Substitutions in a nanobody designed against a Pedobacter nuclear transport factor 2 family protein

The starting design is a 113-residue nanobody (VHH) modelled against a nuclear transport factor 2 family protein from Pedobacter, or possibly one domain of it. All structures and binding outcomes here are computed, and none comes from a measurement.

Target sequence: MKNLILIALLSFSTVALAQTKSNTNSEVKSIESLGIALVDEQLAAYNTRDLEAFLSTYSDDIKIYSFPNKLSGEGKDYMTKVYGKFFKETPNLHCEIVNRTVLGNTIIDHEKVTGLTGGASMEAIAIYKLKDNKISEVYFISK

Starting nanobody sequence: QVQLVESGGGLVQPGRSLRLSCAASGYIEDILTMAWYRQAPGKQRELVASIFVIDLKAYADSVKGRFTISRDNGKNTVYLQMNSLKPEDTAVYYCNVNGDKYWGQGTQVTVSS

Co-folded model of the target and the binder:
Amino acid sequence: MKNLILIALLSFSTVALAQTKSNTNSEVKSIESLGIALVDEQLAAYNTRDLEAFLSTYSDDIKIYSFPNKLSGEGKDYMTKVYGKFFKETPNLHCEIVNRTVLGNTIIDHEKVTGLTGGASMEAIAIYKLKDNKISEVYFISK
Amino acid sequence: QVQLVESGGGLVQPGRSLRLSCAASGYIEDILTMAWYRQAPGKQRELVASIFVIDLKAYADSVKGRFTISRDNGKNTVYLQMNSLKPEDTAVYYCNVNGDKYWGQGTQVTVSS
């Protein structure tokens, strides 16, 4: 009685609030969950230097910018050339996420990259934007 | 065919600044990285800083916060701003493009009182 009634009351309150927030939250969570999954997938591929898996998370018309709007390159042929060489030349490459912000179709990662040539390291903000269930734009802010 | 020419080296006192420049001439197919390396007497050549075609920058721990790599968007030119120079920064500094493919002849930097 007491445990069932208490669970039921909490369940009813949680279900009612969750149902209202779930309808709105379900749409937002679906977009945000997809973005998180794609960015995590490209991160895992990056950390294992798996070029095919890495590229699969990006759209065919992917654009890479230096923030705010300087186009650095675009397209999967460009990405293949740049990251293919980079992965091949940096066998100990590792990217760590220091902090992440998620808002709708946008994921912002504060990244630290180690295992570069000569023990060098890199720190940047990467802003990932999604379109049509792929990463379609990336904006970099370099330290 | 392709030449990398460093400039801006010299003798300076500790705590002072220098700015190195490296200009690439001729055709370079698909510039992906530009970098500065250095080699002190009796030591191996080491990476100081690199800049990628996507404008991301990497630094050796020994120079972080003191050195800044940059490039000219309209030219095949890379720069190294070296602030708060220390005697340990004394070396020949080499410009590099695309890893082991293109190297400059080097410019001497000496930090000494």
């Amino acid at each position: 009685m007491k445990n069932l009634i208490l669970i039921a009351l909490l369940s009813f309150s949680t279900v009612a609030l969750a149902q209202t927030k779930s309808n709105t939250n379900s749409e937002v969570k679906s977009i945000e969950s997809l973005g998180i999954a794609l960015v995590d997938e490209q991160l895992a591929a990056y950390n294992t230097r798996d070029l095919e898996a890495f590229l699969s998370t990006y759209s065919d018309d992917i654009k890479i910018y230096s923030f705010p709007n300087k186009l650095s390159g675009e397209g999967k042929d460009y990405m293949t050339k740049v990251y293919g060489k980079f992965f091949k030349e940096t066998p100990n490459l590792h990217c760590e996420i220091v902090n992440r912000t998620v808002l709708g179709n946008t994921i912002i990662d504060h990244e630290k990259v180690t295992g570069l040539t000569g023990g060098a390291s890199m720190e940047a903000i990467a802003i990932y934007k999604l379109k049509d269930n792929k990463i379609s734009e990336v904006y970099f802010i370099s330290k | 065919q392709v030449q990398l020419v460093e400039s801006g080296g010299g003798l300076v006192q500790p705590g002072r600044s220098l700015r190195l420049s490296c200009a690439a001439s001729g055709y370079i197919e698909d510039i992906l990285t530009m970098a500065w390396y250095r080699q002190a007497p009796g030591k191996q050549r080491e990476l100081v800083a690199s800049i990628f075609v996507i404008d991301l920058k990497a630094y050796a721990d020994s120079v972080k916060g003191r050195f800044t790599i940059s490039r000219d968007n309209g030219k095949n030119t890379v720069y190294l701003q070296m602030n708060s120079l220390k005697p340990e920064d004394t070396a020949v500094y080499y410009c590099n493009v695309n890893g082991d493919k293109y190297w400059g002849q080097g410019t001497q930097v000496t930090v000494s009182s």

Residues are numbered sequentially along each chain, without an antibody numbering scheme. In the nanobody's CDR1, Asp30 forms a salt bridge with target Lys81, and Leu32 rests on the helical target residues Lys81, Val82 and Lys85. In CDR2, Phe52 and Val53 meet target Phe86 and Val82, while Ile54 lies among target Ile64, Ser72, Tyr78 and Phe140. Nanobody residues 55 to 59 follow the target's strands, contacting Ser66, Ser121, Met122, Phe140 and Ser142. In the framework, Lys64 hydrogen-bonds to target Ser121, and Arg71 sits near the like-charged target Lys70.

Mutant 1. L32I is predicted to be equivalent to the starting design. In CDR1, isoleucine keeps leucine's contacts with target Val82 and Lys85 but gives up Lys81. A hydrophobic side chain of the same size appears to serve about as well on this helical surface. Leu32 is retained.

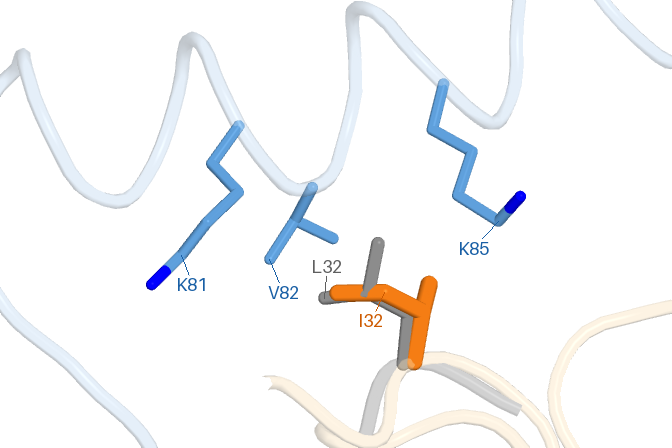
L32I beside target Lys81, Val82 and Lys85, with the old side chain in gray, the new one in orange and target residues in blue. Here and below, any dashes link polar atoms that lie close in one sampled model; the text goes by what most predictions agree on, which may be fewer bonds.

Mutant 2. With D55G, predicted binding comes out weaker than for the starting design. Asp55 in CDR2 lies against target Ser66 and hydrogen-bonds to it, whereas glycine only grazes target Ser66 and Ser142. Nanobody Lys57 gains some packing on Ser142, but this apparently does not offset the lost polar contact and glycine's added flexibility. Asp55 stays.

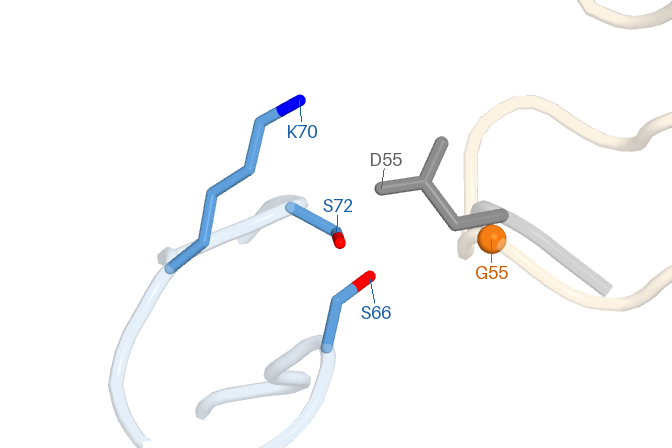
D55G with target Ser66, Lys70 and Ser72.

Mutant 3. For A58R, modelled binding gets much worse. Ala58 in CDR2 sits against target Met122, and with arginine there the nanobody has no reliably predicted placement. A long, charged side chain probably fits poorly where a methyl group met a nonpolar neighbour. The substitution is dropped.

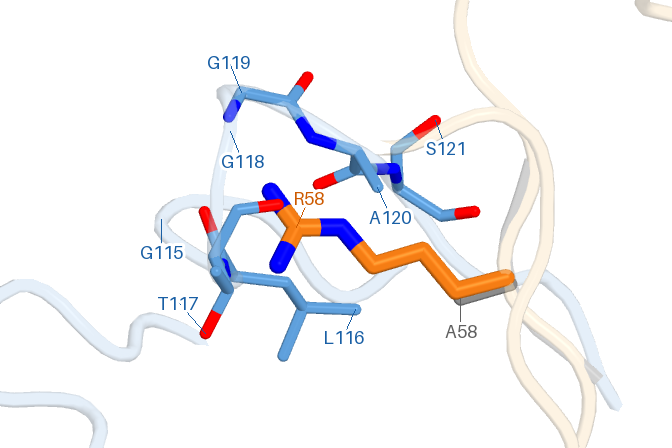
A58R laid onto the earlier design's pose, with target residues Gly115 through Ser121.

Mutant 4. The predicted affinity of the G99K mutant comes out ahead of the starting design. Gly99 in CDR3 has no consistent contact with the target. Lysine reaches target Glu89, lies along it and hydrogen-bonds to its backbone, so the gain plausibly comes from extending the interface to another helical residue. G99K is carried forward, and this mutant becomes the best design so far.

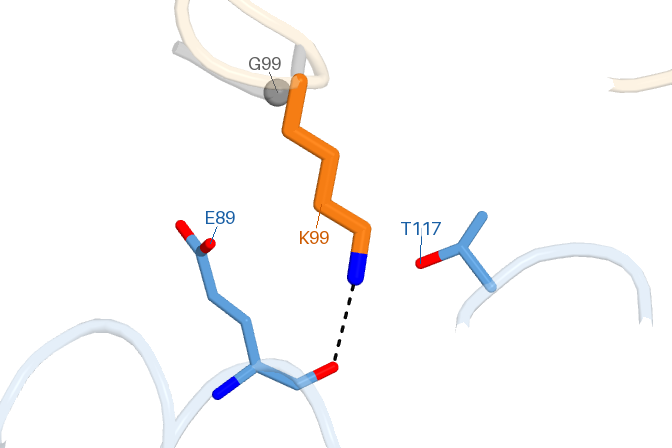
G99K with target Glu89 and Thr117.

Mutant 5. Y59F is computed to be equivalent to the best design so far. Tyrosine and phenylalanine at this CDR2 position make the same backbone-to-backbone hydrogen bond with target Ser121. That bond does not use the tyrosine hydroxyl, which may explain why its removal matters little. The design keeps Tyr59.

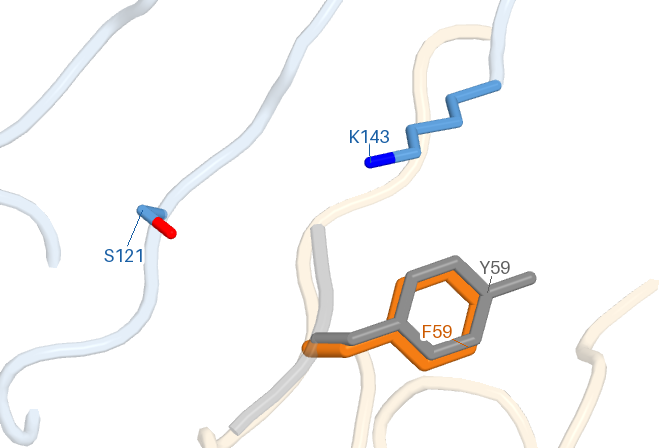
Y59F with target Ser121 and Lys143.

Mutant 6. With L56S, predicted binding comes out far weaker than for the best design so far. Leu56 in CDR2 covers target Met122 and Phe140, a hydrophobic patch on the strands, and the serine mutant yields no dependable model of the complex. Small, polar serine presumably cannot bury this patch, which points to Leu56 as an anchor. Leucine remains.

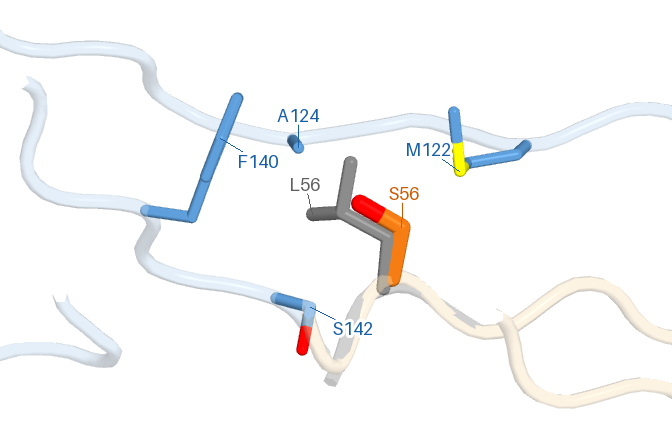
L56S with target Met122, Ala124, Phe140 and Ser142.

Mutant 7. For L32E+D55Y+K57N, predicted binding gets much worse. Glu32 forms a salt bridge with target Lys85 but loses leucine's contact with Val82. Asp55, which in the best design so far touches target Ser66 and pairs with Lys70, gives way to a tyrosine resting on Ser72. Asn57 keeps the backbone hydrogen bond to target Ser142 without lysine's packing, and nanobody Asp30 no longer packs against target Lys81. The new salt bridge comes with several losses whose costs cannot be separated, and none of the substitutions is kept.

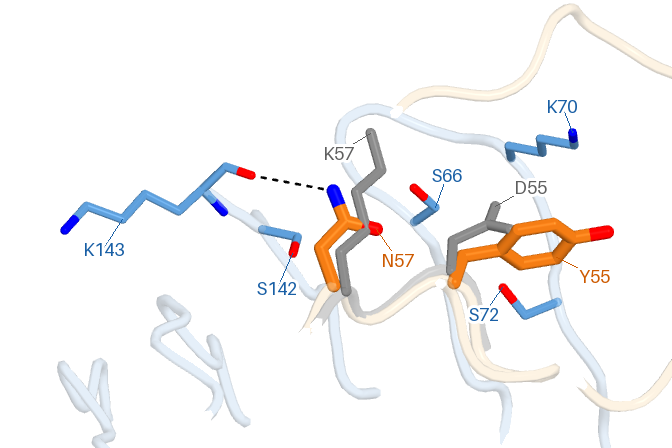
D55Y and K57N with target Ser66, Lys70, Ser72, Ser142 and Lys143.

Mutant 8. The modelled affinity of the L32V mutant falls behind that of the best design so far. Leu32 touches target Val82 and Lys85, but valine reaches only Lys85. Since isoleucine is tolerated here, the likely problem is the loss of one carbon's worth of nonpolar bulk. Leu32 stays.

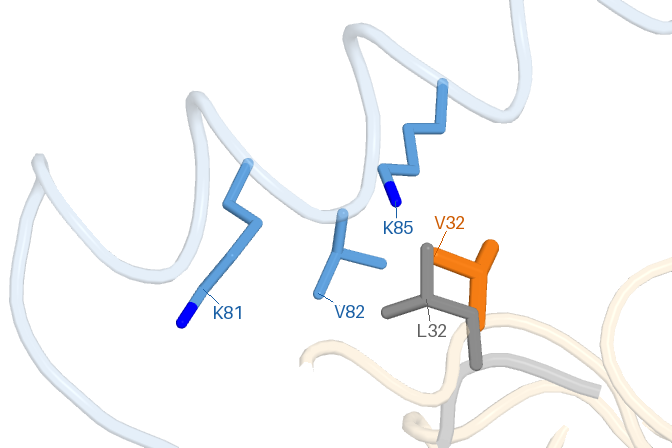
L32V with target Lys81, Val82 and Lys85.

Mutant 9. L32K+F52L+L56V is predicted to be far weaker than the best design so far, and its position on the target is uncertain. In the parent, Leu32 meets target Val82 and Lys85, Phe52 meets Phe86 and Met122, and Leu56 meets Met122 and Phe140. The mutant places a positive charge near target lysines and shrinks two hydrophobic side chains. Any of these could contribute, and the set is discarded.

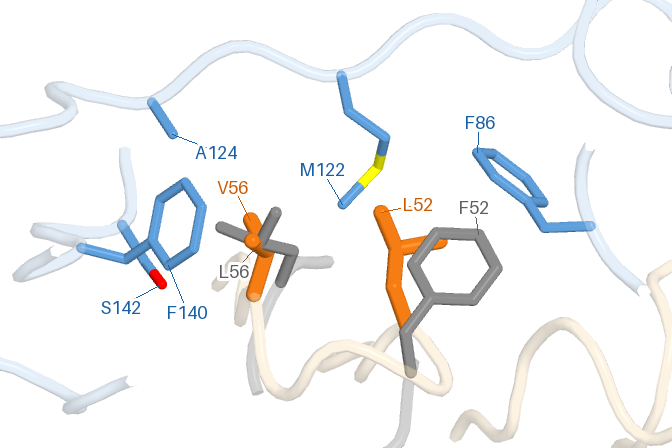
L56V and F52L with target Phe86, Met122, Ala124, Phe140 and Ser142.

Mutant 10. With F52V+V53Y+K57T, computed binding comes out far weaker, and no trustworthy arrangement of the complex emerges. The original CDR2 residues contact target Phe86 and Met122 (Phe52), Val82 (Val53) and Ser142 (Lys57). Valine may underfill position 52, tyrosine may crowd the helix at 53, and threonine has less reach than lysine, but no change is tested alone. None is adopted.

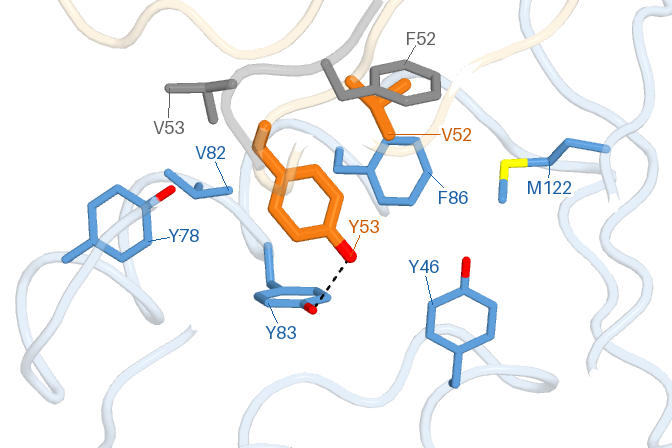
V53Y and F52V with target Tyr46, Tyr78, Val82, Tyr83, Phe86 and Met122.

Mutant 11. For D30Y+F52L+K99H, predicted binding gets much worse, and the nanobody cannot be placed with confidence. Tyrosine removes the charge that pairs Asp30 with target Lys81, leucine replaces the ring against target Phe86 and Met122, and histidine is shorter than the lysine that reaches target Glu89. Three separate contact regions change together, so the cause is unresolved. The design is unchanged.

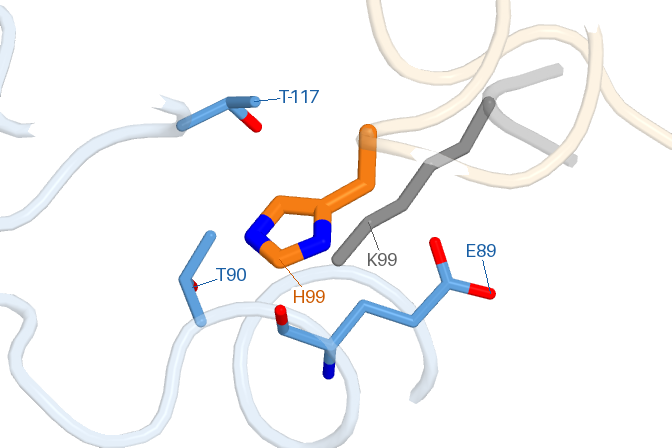
K99H with target Glu89, Thr90 and Thr117.

Mutant 12. The predicted affinity of the D30S+L32I+L56N mutant comes out far behind the best design so far, without a reliable binding geometry. Ser30 cannot form the salt bridge with target Lys81, and Asn56 brings a polar amide to the position that covered target Met122 and Phe140. L32I alone was neutral and L56S alone was very costly, making position 56 a reasonable suspect, although D30S may also contribute. All three are dropped.

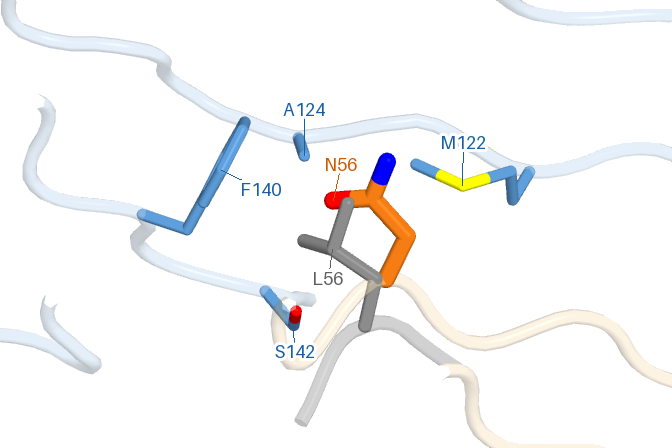
L56N with target Met122, Ala124, Phe140 and Ser142.

Mutant 13. D55G, now on the design carrying Lys99, is predicted to be weaker than the best design so far. Here Asp55 contacts target Ser66 and forms a salt bridge with Lys70, while glycine merely brushes target Ser66, Ser72 and Ser142. The loss in both backgrounds suggests that the aspartate suits this polar part of the strands. It is retained.

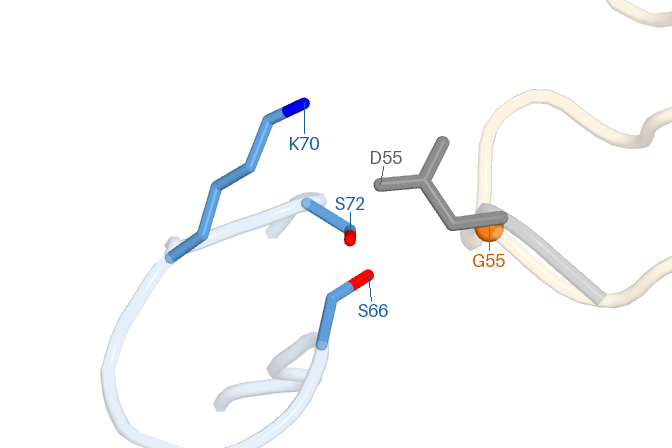
D55G with target Ser66, Lys70 and Ser72.

Mutant 14. With F52M+K57R+Y59F, predicted binding comes out stronger than for the best design so far. Met52 keeps the contact with target Phe86 but not with Met122. Arg57 preserves lysine's packing and backbone hydrogen bond with target Ser142, and adds a hydrogen bond to that residue's backbone. Phe59 still pairs with the backbone of target Ser121. The extra bond from arginine is a plausible source of the gain, and Y59F was neutral alone, but no substitution can be credited individually. All three are carried forward.

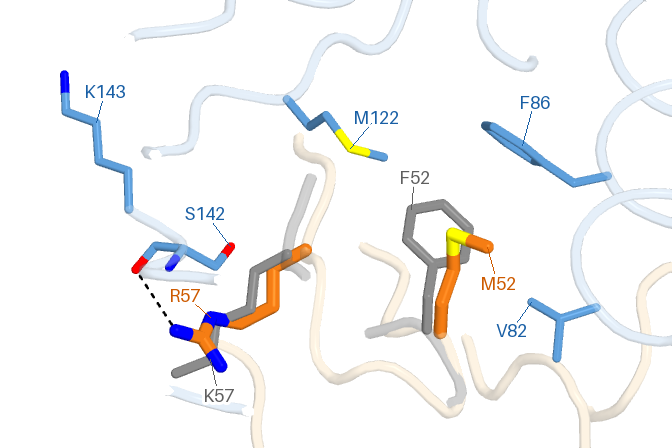
K57R and F52M with target Val82, Phe86, Met122, Ser142 and Lys143.

Mutant 15. For L32G, modelled binding gets much worse. Leu32 now lies against target Lys81 and Lys85, whose side chains have long nonpolar stems, and glycine makes no lasting contact. Nanobody Val53 also loses its contact with target Val82. Leucine may therefore both cover the helix and help position CDR2, and it is kept.

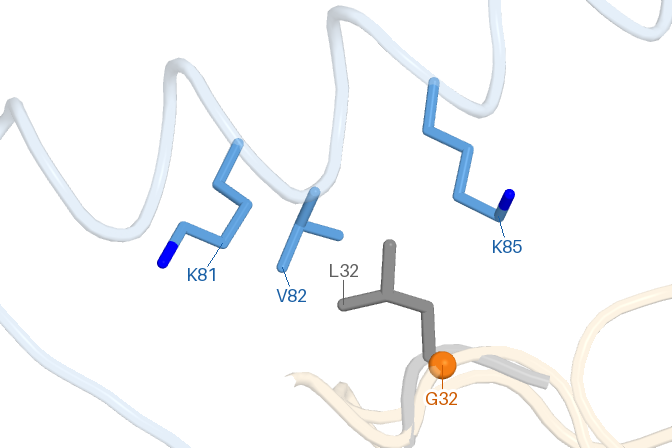
L32G with target Lys81, Val82 and Lys85.

Mutant 16. The computed affinity of the L32W+L56Y+F59R mutant comes out far behind the best design so far. Trp32 leaves target Lys81 and spreads over Val82, Lys85, Phe86 and Glu89, while Tyr56 still meets target Met122 and Phe140. Arg59, however, loses the backbone pairing with target Ser121 and only skims it and Ala120. Nanobody Arg57 loses its backbone hydrogen bond to target Ser142, and Ala58 loses target Met122. Wider contact on the helix thus seems not to compensate for CDR2 loosening from the strands. The set is not kept.

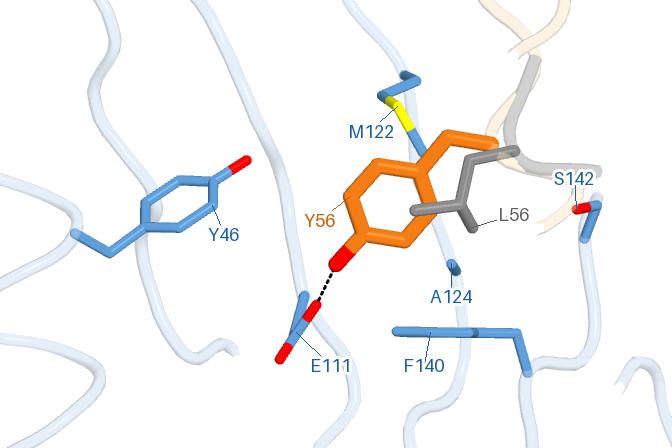
L56Y with target Tyr46, Glu111, Met122, Ala124, Phe140 and Ser142.

Mutant 17. I54T is predicted to be stronger than the best design so far. In CDR2, Ile54 contacts target Ile64, Tyr78 and Tyr83, whereas threonine rests on target Phe140, and neighbouring Val53 gains a contact with target Tyr78. The smaller side chain may let the loop settle more favorably, although the contacts alone do not clearly explain the gain. I54T is carried forward.

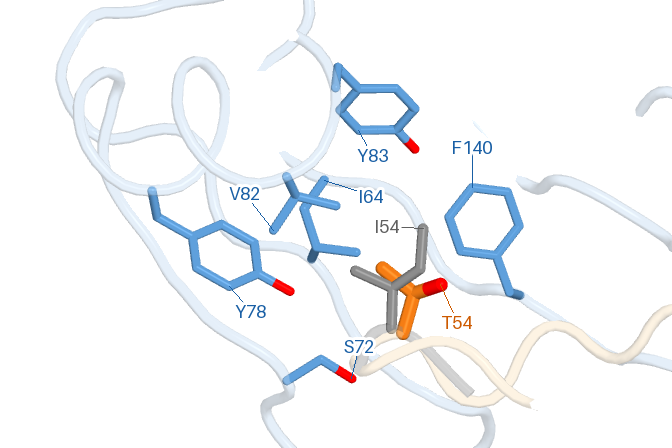
I54T with target Ile64, Ser72, Tyr78, Val82, Tyr83 and Phe140.

Mutant 18. With T54A+A58I+F59L, predicted binding comes out weaker than for the best design so far. Ala54 keeps target Phe140 and adds a backbone hydrogen bond to Ser72, and Ile58 reaches target Leu116 as well as Met122. Leu59, however, loses the backbone pairing with target Ser121 and retains only a glancing contact. Nanobody Met52 and Val53 lose target Phe86 and Tyr78, respectively, and Arg57 loses its bond to the Ser142 backbone. These losses appear to outweigh the gains, and none of the three is adopted.

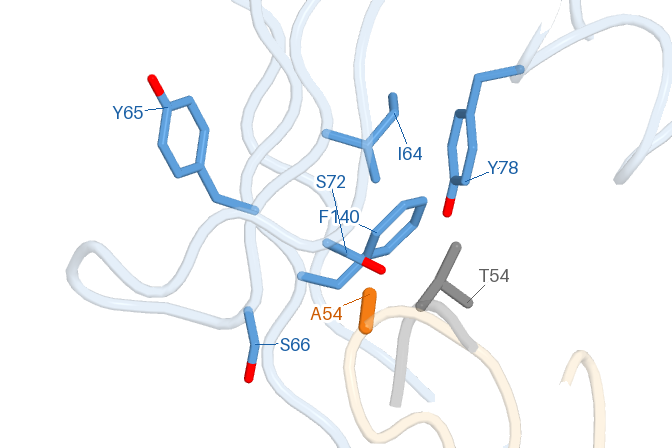
T54A with target Ile64, Tyr65, Ser66, Ser72, Tyr78 and Phe140.

The best design overall is mutant 17, which carries F52M+I54T+K57R+Y59F+G99K. It is predicted to bind far better than the starting design, and its interface is modelled with confidence. That interface also includes framework contacts from Leu47 to target Thr117 and from Asn73 to target Lys70, and a hydrogen bond from Arg57 to the backbone of target Lys143.

Final nanobody sequence: QVQLVESGGGLVQPGRSLRLSCAASGYIEDILTMAWYRQAPGKQRELVASIMVTDLRAFADSVKGRFTISRDNGKNTVYLQMNSLKPEDTAVYYCNVNKDKYWGQGTQVTVSS

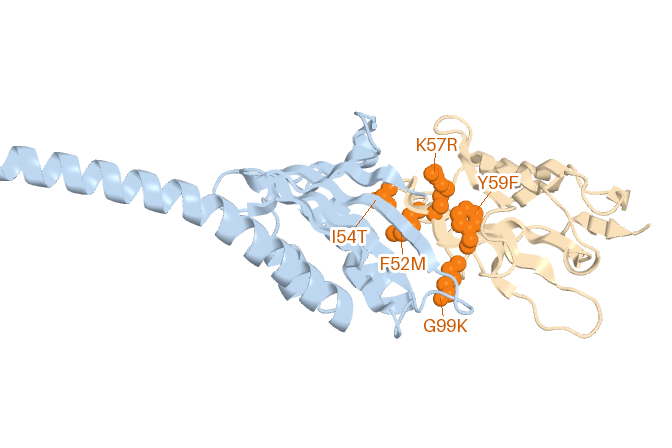
The whole final complex, with the target in pale blue, the nanobody in pale orange and side chains that differ from the start as orange spheres.

Against this target, the predictions favor a CDR2 that lies closely along the strands. Nanobody Leu56 covers target Met122 and Phe140, alanine suits position 58, and Asp55 complements target Ser66 and Lys70. Backbone hydrogen bonds join position 57 to target Ser142 and position 59 to Ser121. Tyrosine and phenylalanine both preserve the latter, and Arg57 and Met52 are favored as part of a combination. Threonine is preferred to isoleucine at 54.

On the helical side, the predictions favor leucine or isoleucine at nanobody position 32 and a lysine at 99 that reaches target Glu89. Asp30 and Val53 keep their contacts with target Lys81 and Val82, though neither was varied alone. The models argue against shrinking position 32, removing the side chain at 55, placing a small polar residue at 56 or putting arginine at 58. They also disfavor combinations that gain local contacts while giving up the backbone pairing with target Ser121.